The target is the molybdopterin synthase sulfur carrier subunit from Euwallacea.

Target sequence: MVVKVKLLLFARARELAGKSVDTLILPDALSCHNLLEIIVKQYSLQQIKSNILISVNQDLCHIEDHLSLSEGDEVAIIPPLSGG

Starting nanobody, numbered sequentially along the chain: EVKLVESGGGLVQPGGSLRLSCAASGSIDSLPIMGWYRQTPGKQRDLVADIMRNGFGIYGDSVKGRFTISRDNTKNTVYLQMNSLKPEDTAVYYCYGVDSDGVEYWGQGTQVTVSS

Computed backbone of the complex, before any changes:
Amino acid sequence: MVVKVKLLLFARARELAGKSVDTLILPDALSCHNLLEIIVKQYSLQQIKSNILISVNQDLCHIEDHLSLSEGDEVAIIPPLSGG
Amino acid sequence: EVKLVESGGGLVQPGGSLRLSCAASGSIDSLPIMGWYRQTPGKQRDLVADIMRNGFGIYGDSVKGRFTISRDNTKNTVYLQMNSLKPEDTAVYYCYGVDSDGVEYWGQGTQVTVSS
């Protein structure tokens, strides 16, 4: 089963993707790891992939977490903290 | 529908501090993405900082450790505290926000000049 979510791209993720907000159709059950892989591929974020943080409705997800997504959930892409 | 108004810019010596304010005419809860960009003449604008609904700040490389973004929901205002200012920070600073439909809102800009 699939749901539509709001994707929020912050900072360098926005610059690389070329957009701030999108609607994305996702499985309603998936791992945070799989979510990361889908987003990195779709928005060409390979450059920052290893350090991206993802939040769902303001809560950070950990790579091993299993997610239950609902229609209209906010998925935020938070780029890495870098030394410059 | 949302209007953003910046204030707090000015002239300051290197090493000084300024605090910018961005007041919104509506609730900032309607803007999941807010932040600051800056632009020098003849150049593309630079990301300074973003802020999430929950107050988590995300910073551009050139300002990390020196600038702090924050929000006050009771005043519908986002702040940028700028410390250890350098001549390279001289620019017009723009507040911006994006709603959940991807509509962008921009302020008019406030000049920050760092010069001895």

Every structure described here, and every effect on binding, comes from computation rather than experiment.

The first variant has glutamine in place of Ser100, in the nanobody's CDR3, and is predicted to bind worse. Both residues hydrogen-bond to the target's Lys6 through their backbone, so the longer polar side chain adds nothing there. The binder's Lys64 picks up contact with the target's Ser82, and the contacts offer no clear reason for the decline.

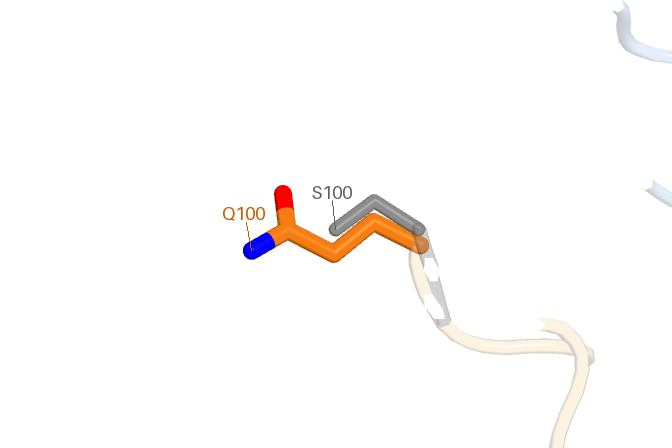
Glutamine in place of Ser100, with the old side chain gray and the new one orange; target residues, blue in these close-ups, are too distant to appear here. Dashes in these pictures mark polar contacts in a single prediction; only those that persist from model to model count as bonds in the text.

Asparagine in place of Arg53 in CDR2, together with phenylalanine in place of Tyr96 in CDR3, is predicted to destabilize the complex. Arg53 lies against the target's Gln58 and forms a salt bridge with its Glu74, whereas the short, neutral asparagine only grazes Gln58. The neighboring Asn54 also loses its backbone hydrogen bond to Gln58. Phe96 still rests on the target's Arg14 but lacks the hydroxyl to hydrogen-bond with it. Either mutation could be responsible.

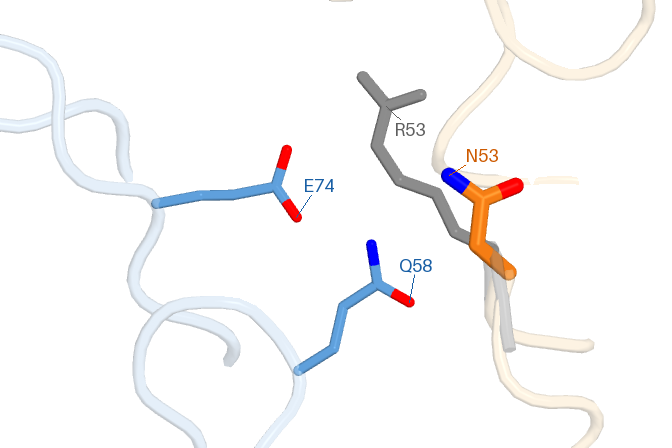
Asparagine in place of Arg53, with the target's Gln58 and Glu74.

With phenylalanine in place of Pro32 in CDR1, the modelled interaction gets much weaker. Proline sits against Leu8 on a target strand, and the variant has no reliable docked position. Probably the aromatic ring is too large for this spot, or the loop depends on proline's rigidity.

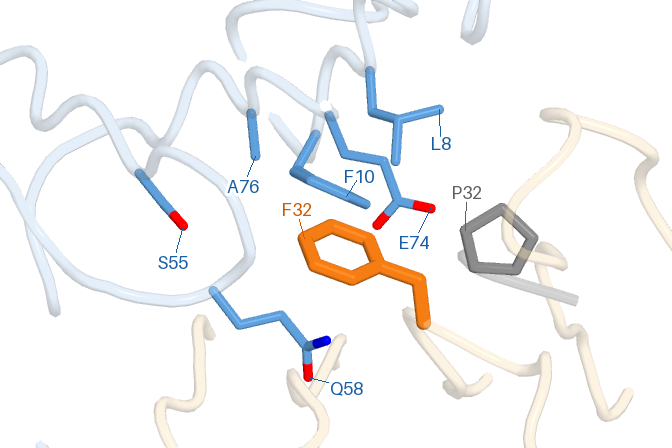
Phenylalanine in place of Pro32, near target residues including Leu8, Phe10 and Ala76.

Glutamate in place of Asp50 and phenylalanine in place of Arg53, both in CDR2, are strongly disfavored by the calculation. Asp50 touches the target's Phe10, hydrogen-bonds to the backbone of its Ala11 and pairs with its Arg14. Glutamate keeps the charge but may reach too far for that arrangement, while phenylalanine cannot replace the salt bridge from Arg53 to the target's Glu74. No convincing complex emerges to separate the two effects.

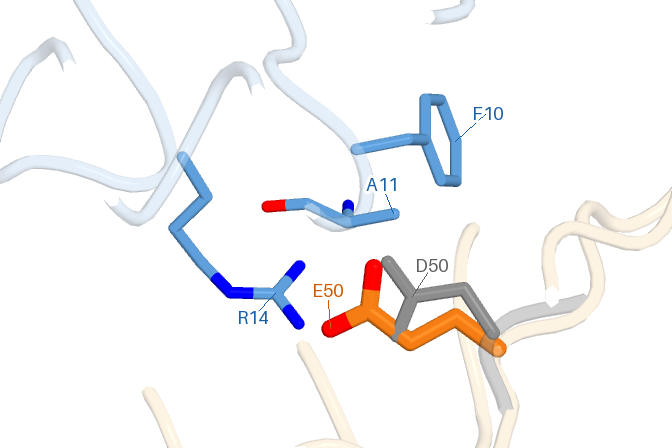
Glutamate in place of Asp50, laid onto the earlier design's pose, with the target's Phe10, Ala11 and Arg14.

Threonine in place of Ile58 in CDR2 is predicted to be very damaging. The isoleucine nestles against a nonpolar patch formed by the target's Phe10, Ile78 and Pro79, and with threonine the binding geometry becomes uncertain. Threonine is similarly branched but smaller and polar, so it probably covers this patch poorly.

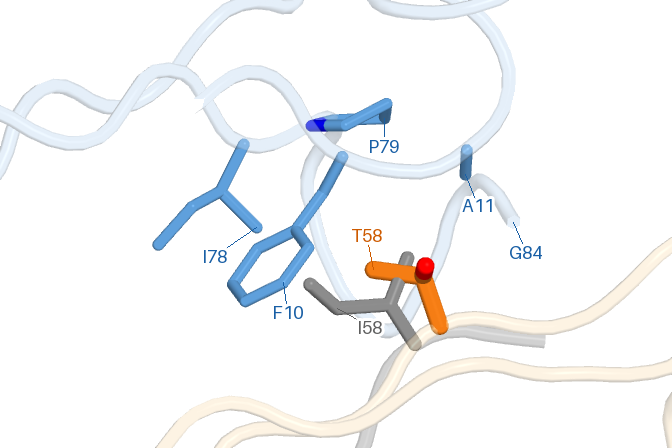
Threonine in place of Ile58, beside target residues including Phe10, Ile78 and Pro79.

The next variant, with phenylalanine in place of Tyr59 in CDR2 and alanine in place of Val98 in CDR3, is predicted to bind better. Tyr59 has no consistent contact with the target, and Phe59 just brushes its Leu81. Alanine largely withdraws from the target's Ser20, where valine rests, and the binder's Tyr96 loses its hydrogen bond to the target's Arg14. These contacts do not explain the gain, though they suggest that this hydrogen bond is dispensable. Both mutations are carried forward as the working design.

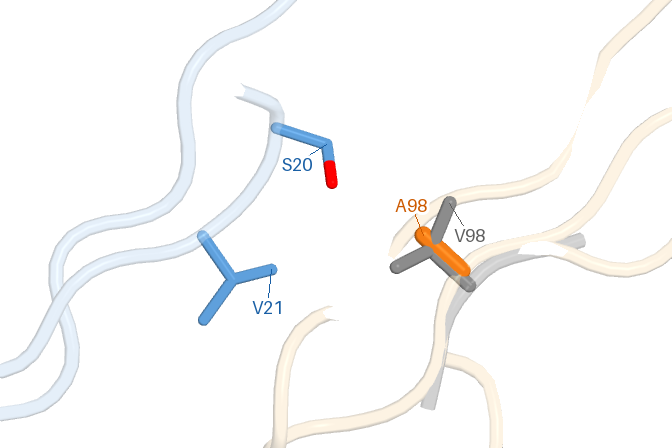
Alanine in place of Val98, with the target's Ser20 and Val21.

Tryptophan in place of Asp50, combined with methionine in place of Phe56 in CDR2, is predicted to destabilize the complex severely. The modelling no longer settles on a binding arrangement. Phe56 only skims the target's Ile78 in the working design, so suspicion falls more on position 50, where a bulky, uncharged ring replaces the carboxylate that engages the target's Ala11 and Arg14. Neither mutation is tested alone, however.

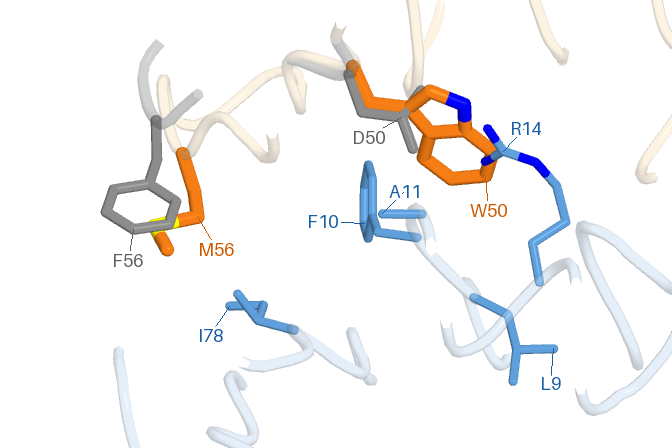
Tryptophan in place of Asp50 and methionine in place of Phe56, laid onto the earlier design's pose, with target residues including Phe10, Ala11, Arg14 and Ile78.

When leucine stands in place of Asn54 in CDR2, the modelled interaction gets weaker. Asparagine lies against the target's Gln58 and hydrogen-bonds to it through the binder's backbone. Leucine keeps the touch but loses the bond. Since a side chain affects such a bond only indirectly, leucine may be altering the shape of the loop.

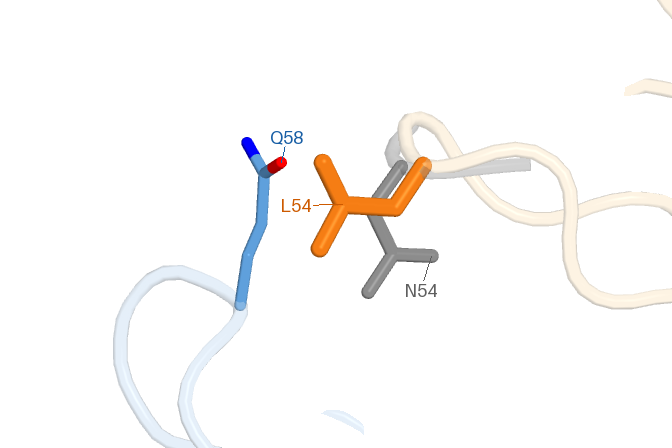
Leucine in place of Asn54, next to the target's Gln58.

Leucine in place of Arg53, along with leucine in place of Gly102 in CDR3, is disfavored by the calculation. Position 53 gives up the target's Gln58 and Glu74 and finds no lasting partner. Gly102 is barely in reach of the target's Ser20 and Val21, whereas Leu102 meets its Val2, Val3 and Ile25. The nanobody is docked differently, so these nonpolar contacts belong to another binding mode and do not add to the existing one.

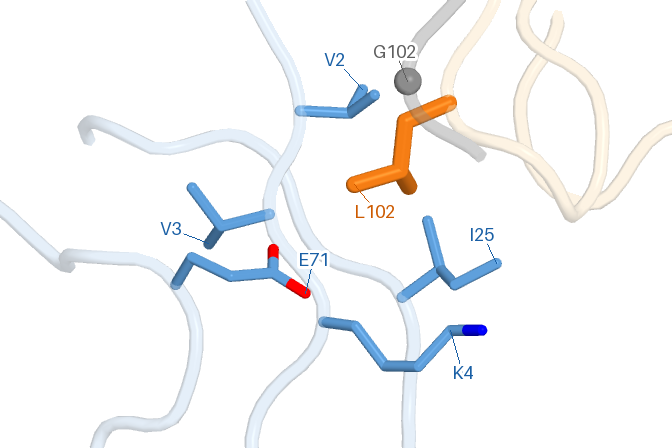
Leucine in place of Gly102, with the old binder laid onto the new pose and target residues including Val2, Val3 and Ile25.

A variant with tyrosine in place of Ile33 in CDR1 and threonine in place of Asn54 is predicted to bind far worse. Ile33 fits against the target's Leu8, Phe10 and Ser20, where a tyrosine ring may well be too big. Threonine, branched close to the backbone, could also disturb the hydrogen bond from position 54 to the target's Gln58. With no dependable model of the complex, both explanations remain inferences.

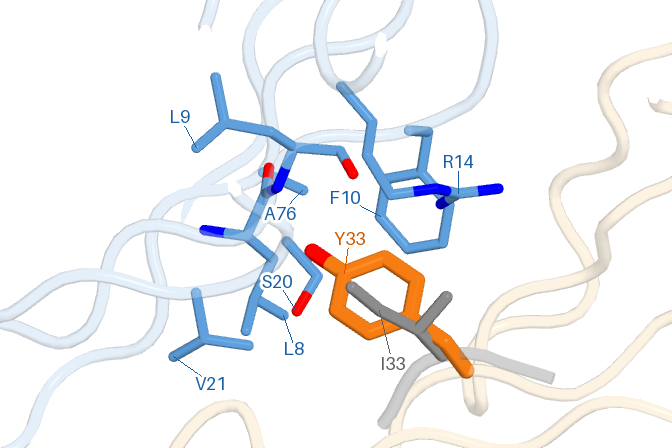
Tyrosine in place of Ile33, laid onto the earlier design's pose, with target residues including Leu8, Phe10 and Ser20.

Leucine in place of Ile28 and alanine in place of Met34, both in CDR1, are together predicted to be advantageous. Neither position makes sustained contact with the target, before or after. The effect may be indirect, perhaps through how the loop presents Pro32 and Ile33, but the contacts do not show this. The pair joins the working design.

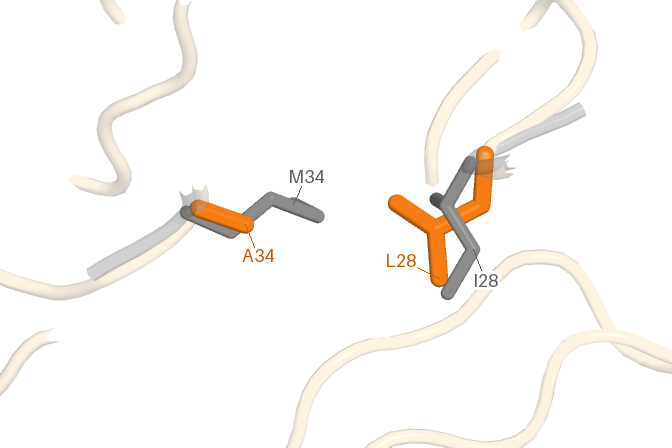
Leucine in place of Ile28 and alanine in place of Met34, with no target residue near enough to be drawn.

Putting methionine in place of Ile58 and tyrosine back in place of Phe59 makes the modelled interaction much weaker. Ile58 here contacts the target's Phe10 and Ile78; methionine keeps Phe10 but trades Ile78 for Leu81. Either ring at position 59 only brushes the target's Leu81, and the binder's Asn54 stops packing against the target's Gln58. Taken with the threonine result, this suggests that position 58 needs isoleucine's shape as well as its hydrophobicity, although the restored tyrosine may contribute.

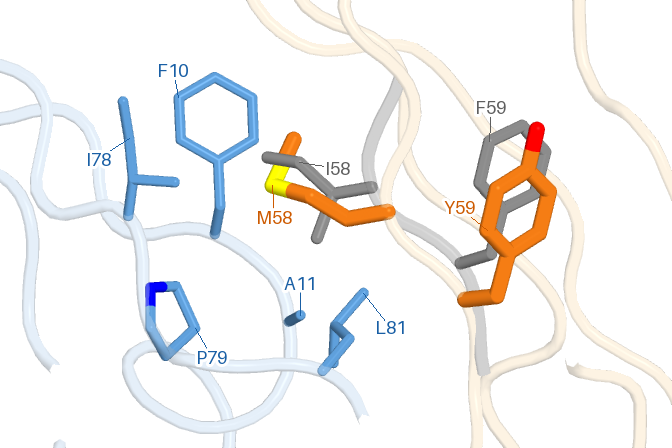
Methionine in place of Ile58 and tyrosine in place of Phe59, with target residues including Phe10, Ile78 and Leu81.

The calculation strongly disfavors leucine in place of Met52 in CDR2. Methionine lies on the target's Phe10 and Ile78, and the leucine variant cannot be placed on the target with confidence. The two side chains are similar in size and both nonpolar, so the fit probably depends on methionine's slender, flexible chain.

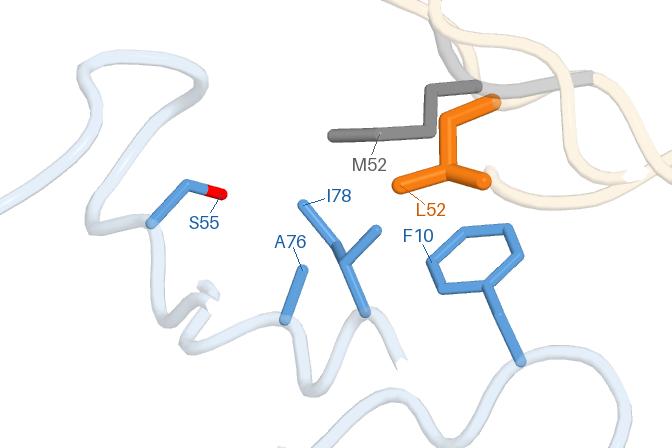
Leucine in place of Met52, laid onto the earlier design's pose, with the target's Phe10, Ser55, Ala76 and Ile78.

Leucine in place of Asn54, now on the updated working design, is predicted to be very damaging. This time both residues simply rest against the target's Gln58, and the binder's Ile58 even regains contact with the target's Pro79. The contacts do not account for the drop, and a lost hydrogen bond cannot be the whole story at this position. A preference for asparagine in shaping the loop would fit both leucine results.

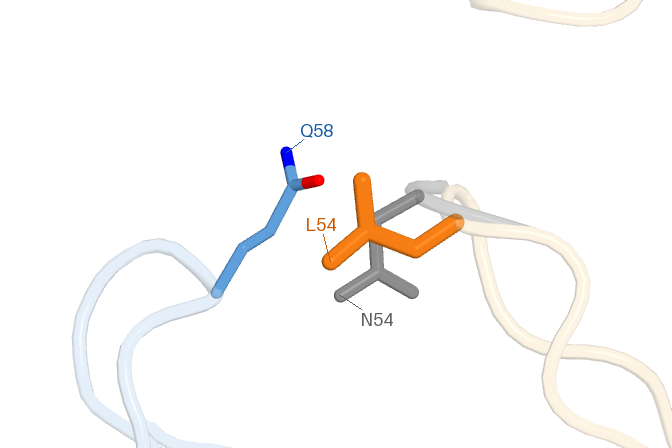
Leucine in place of Asn54 in the updated design, beside the target's Gln58.

With leucine in place of Ser100, the nanobody is predicted to bind better. The backbone hydrogen bond to the target's Lys6 remains, and the side chain now packs against Lys6 and Glu74, presumably along their aliphatic stems. Glutamine made no such contacts, so length alone seems insufficient. Elsewhere, the binder's Lys64 gains a hydrogen bond to the backbone of the target's Gly83, while its Asp101 loses a salt bridge with Lys6. Leu100 becomes part of the working design.

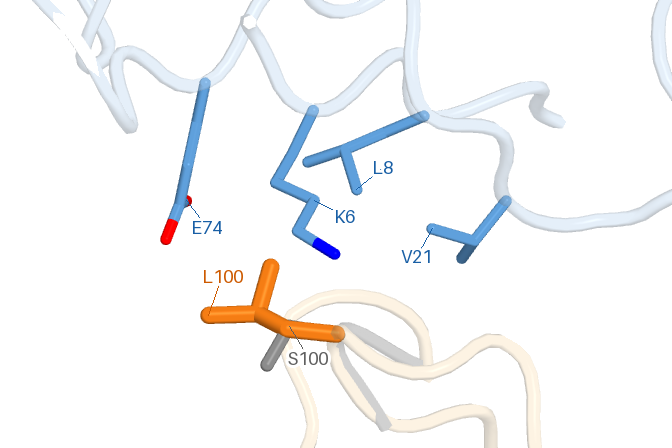
Leucine in place of Ser100, with the target's Lys6, Leu8, Val21 and Glu74.

Glycine in place of Asp101 in CDR3 is predicted to destabilize the complex markedly. The aspartate now only grazes the target's Lys6, and glycine makes no regular contact. The binder's Lys64 also loses its hydrogen bond and packing with the target's Gly83. The local loss seems too small for such an effect; glycine may loosen the loop, or the negative charge near Lys6 may still matter.

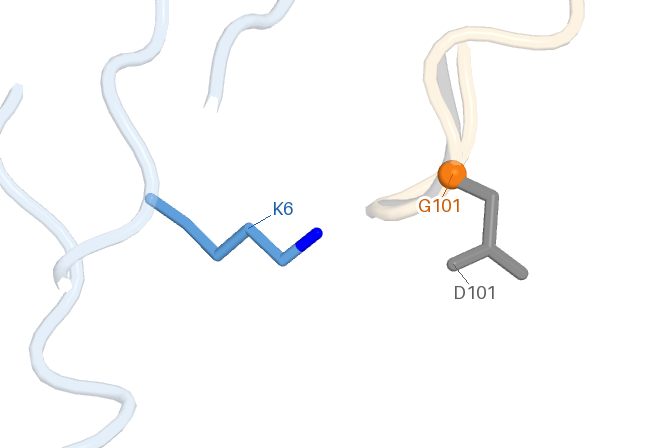
Glycine in place of Asp101, near the target's Lys6.

The best design overall therefore carries Leu28, Ala34, Phe59, Ala98 and Leu100. It is predicted to bind far better than the starting nanobody, with a confidently modelled interface.

Final sequence: EVKLVESGGGLVQPGGSLRLSCAASGSLDSLPIAGWYRQTPGKQRDLVADIMRNGFGIFGDSVKGRFTISRDNTKNTVYLQMNSLKPEDTAVYYCYGADLDGVEYWGQGTQVTVSS

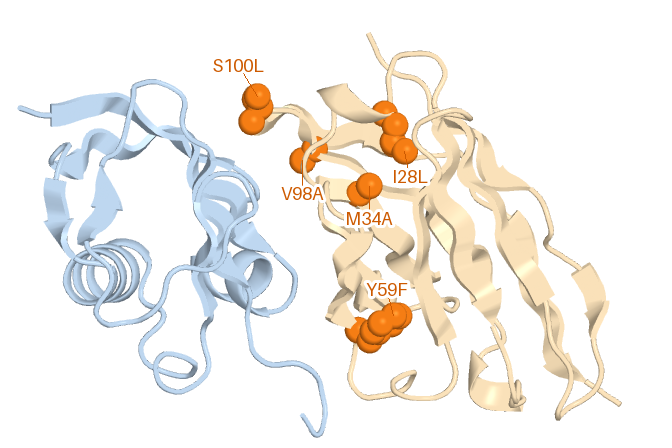
The final complex, with the target pale blue, the binder pale orange and the side chains that differ from the start as orange spheres.

The predictions favor a binder that covers the target's nonpolar strand surface at Leu8, Phe10 and Ile78 with closely fitted side chains: Pro32 and Ile33 from CDR1, and Met52 and Ile58 from CDR2. Single mutations at 32, 52 and 58 argue, respectively, against added bulk, branching and polarity.

Around that core, the models favor a short acid at binder position 50 for the target's Arg14 and Ala11 backbone, arginine at 53 for its Glu74, and asparagine at 54 beside its Gln58, though positions 33, 50 and 53 are only changed in pairs. The binder's Tyr37 and Tyr96 also meet Arg14, its Asp61 and Lys64 hydrogen-bond to the target's tail at Ser82 and Gly83, and its Glu104 hydrogen-bonds to the target's Ser20. At the edge formed by the target's Lys6 and Glu74, the calculation prefers leucine at binder position 100, with Asp101 retained. Leucine at 54 and glycine at 101 are best avoided, and the predicted gains come from changes at the rim of the interface or away from it, with the core residues left intact.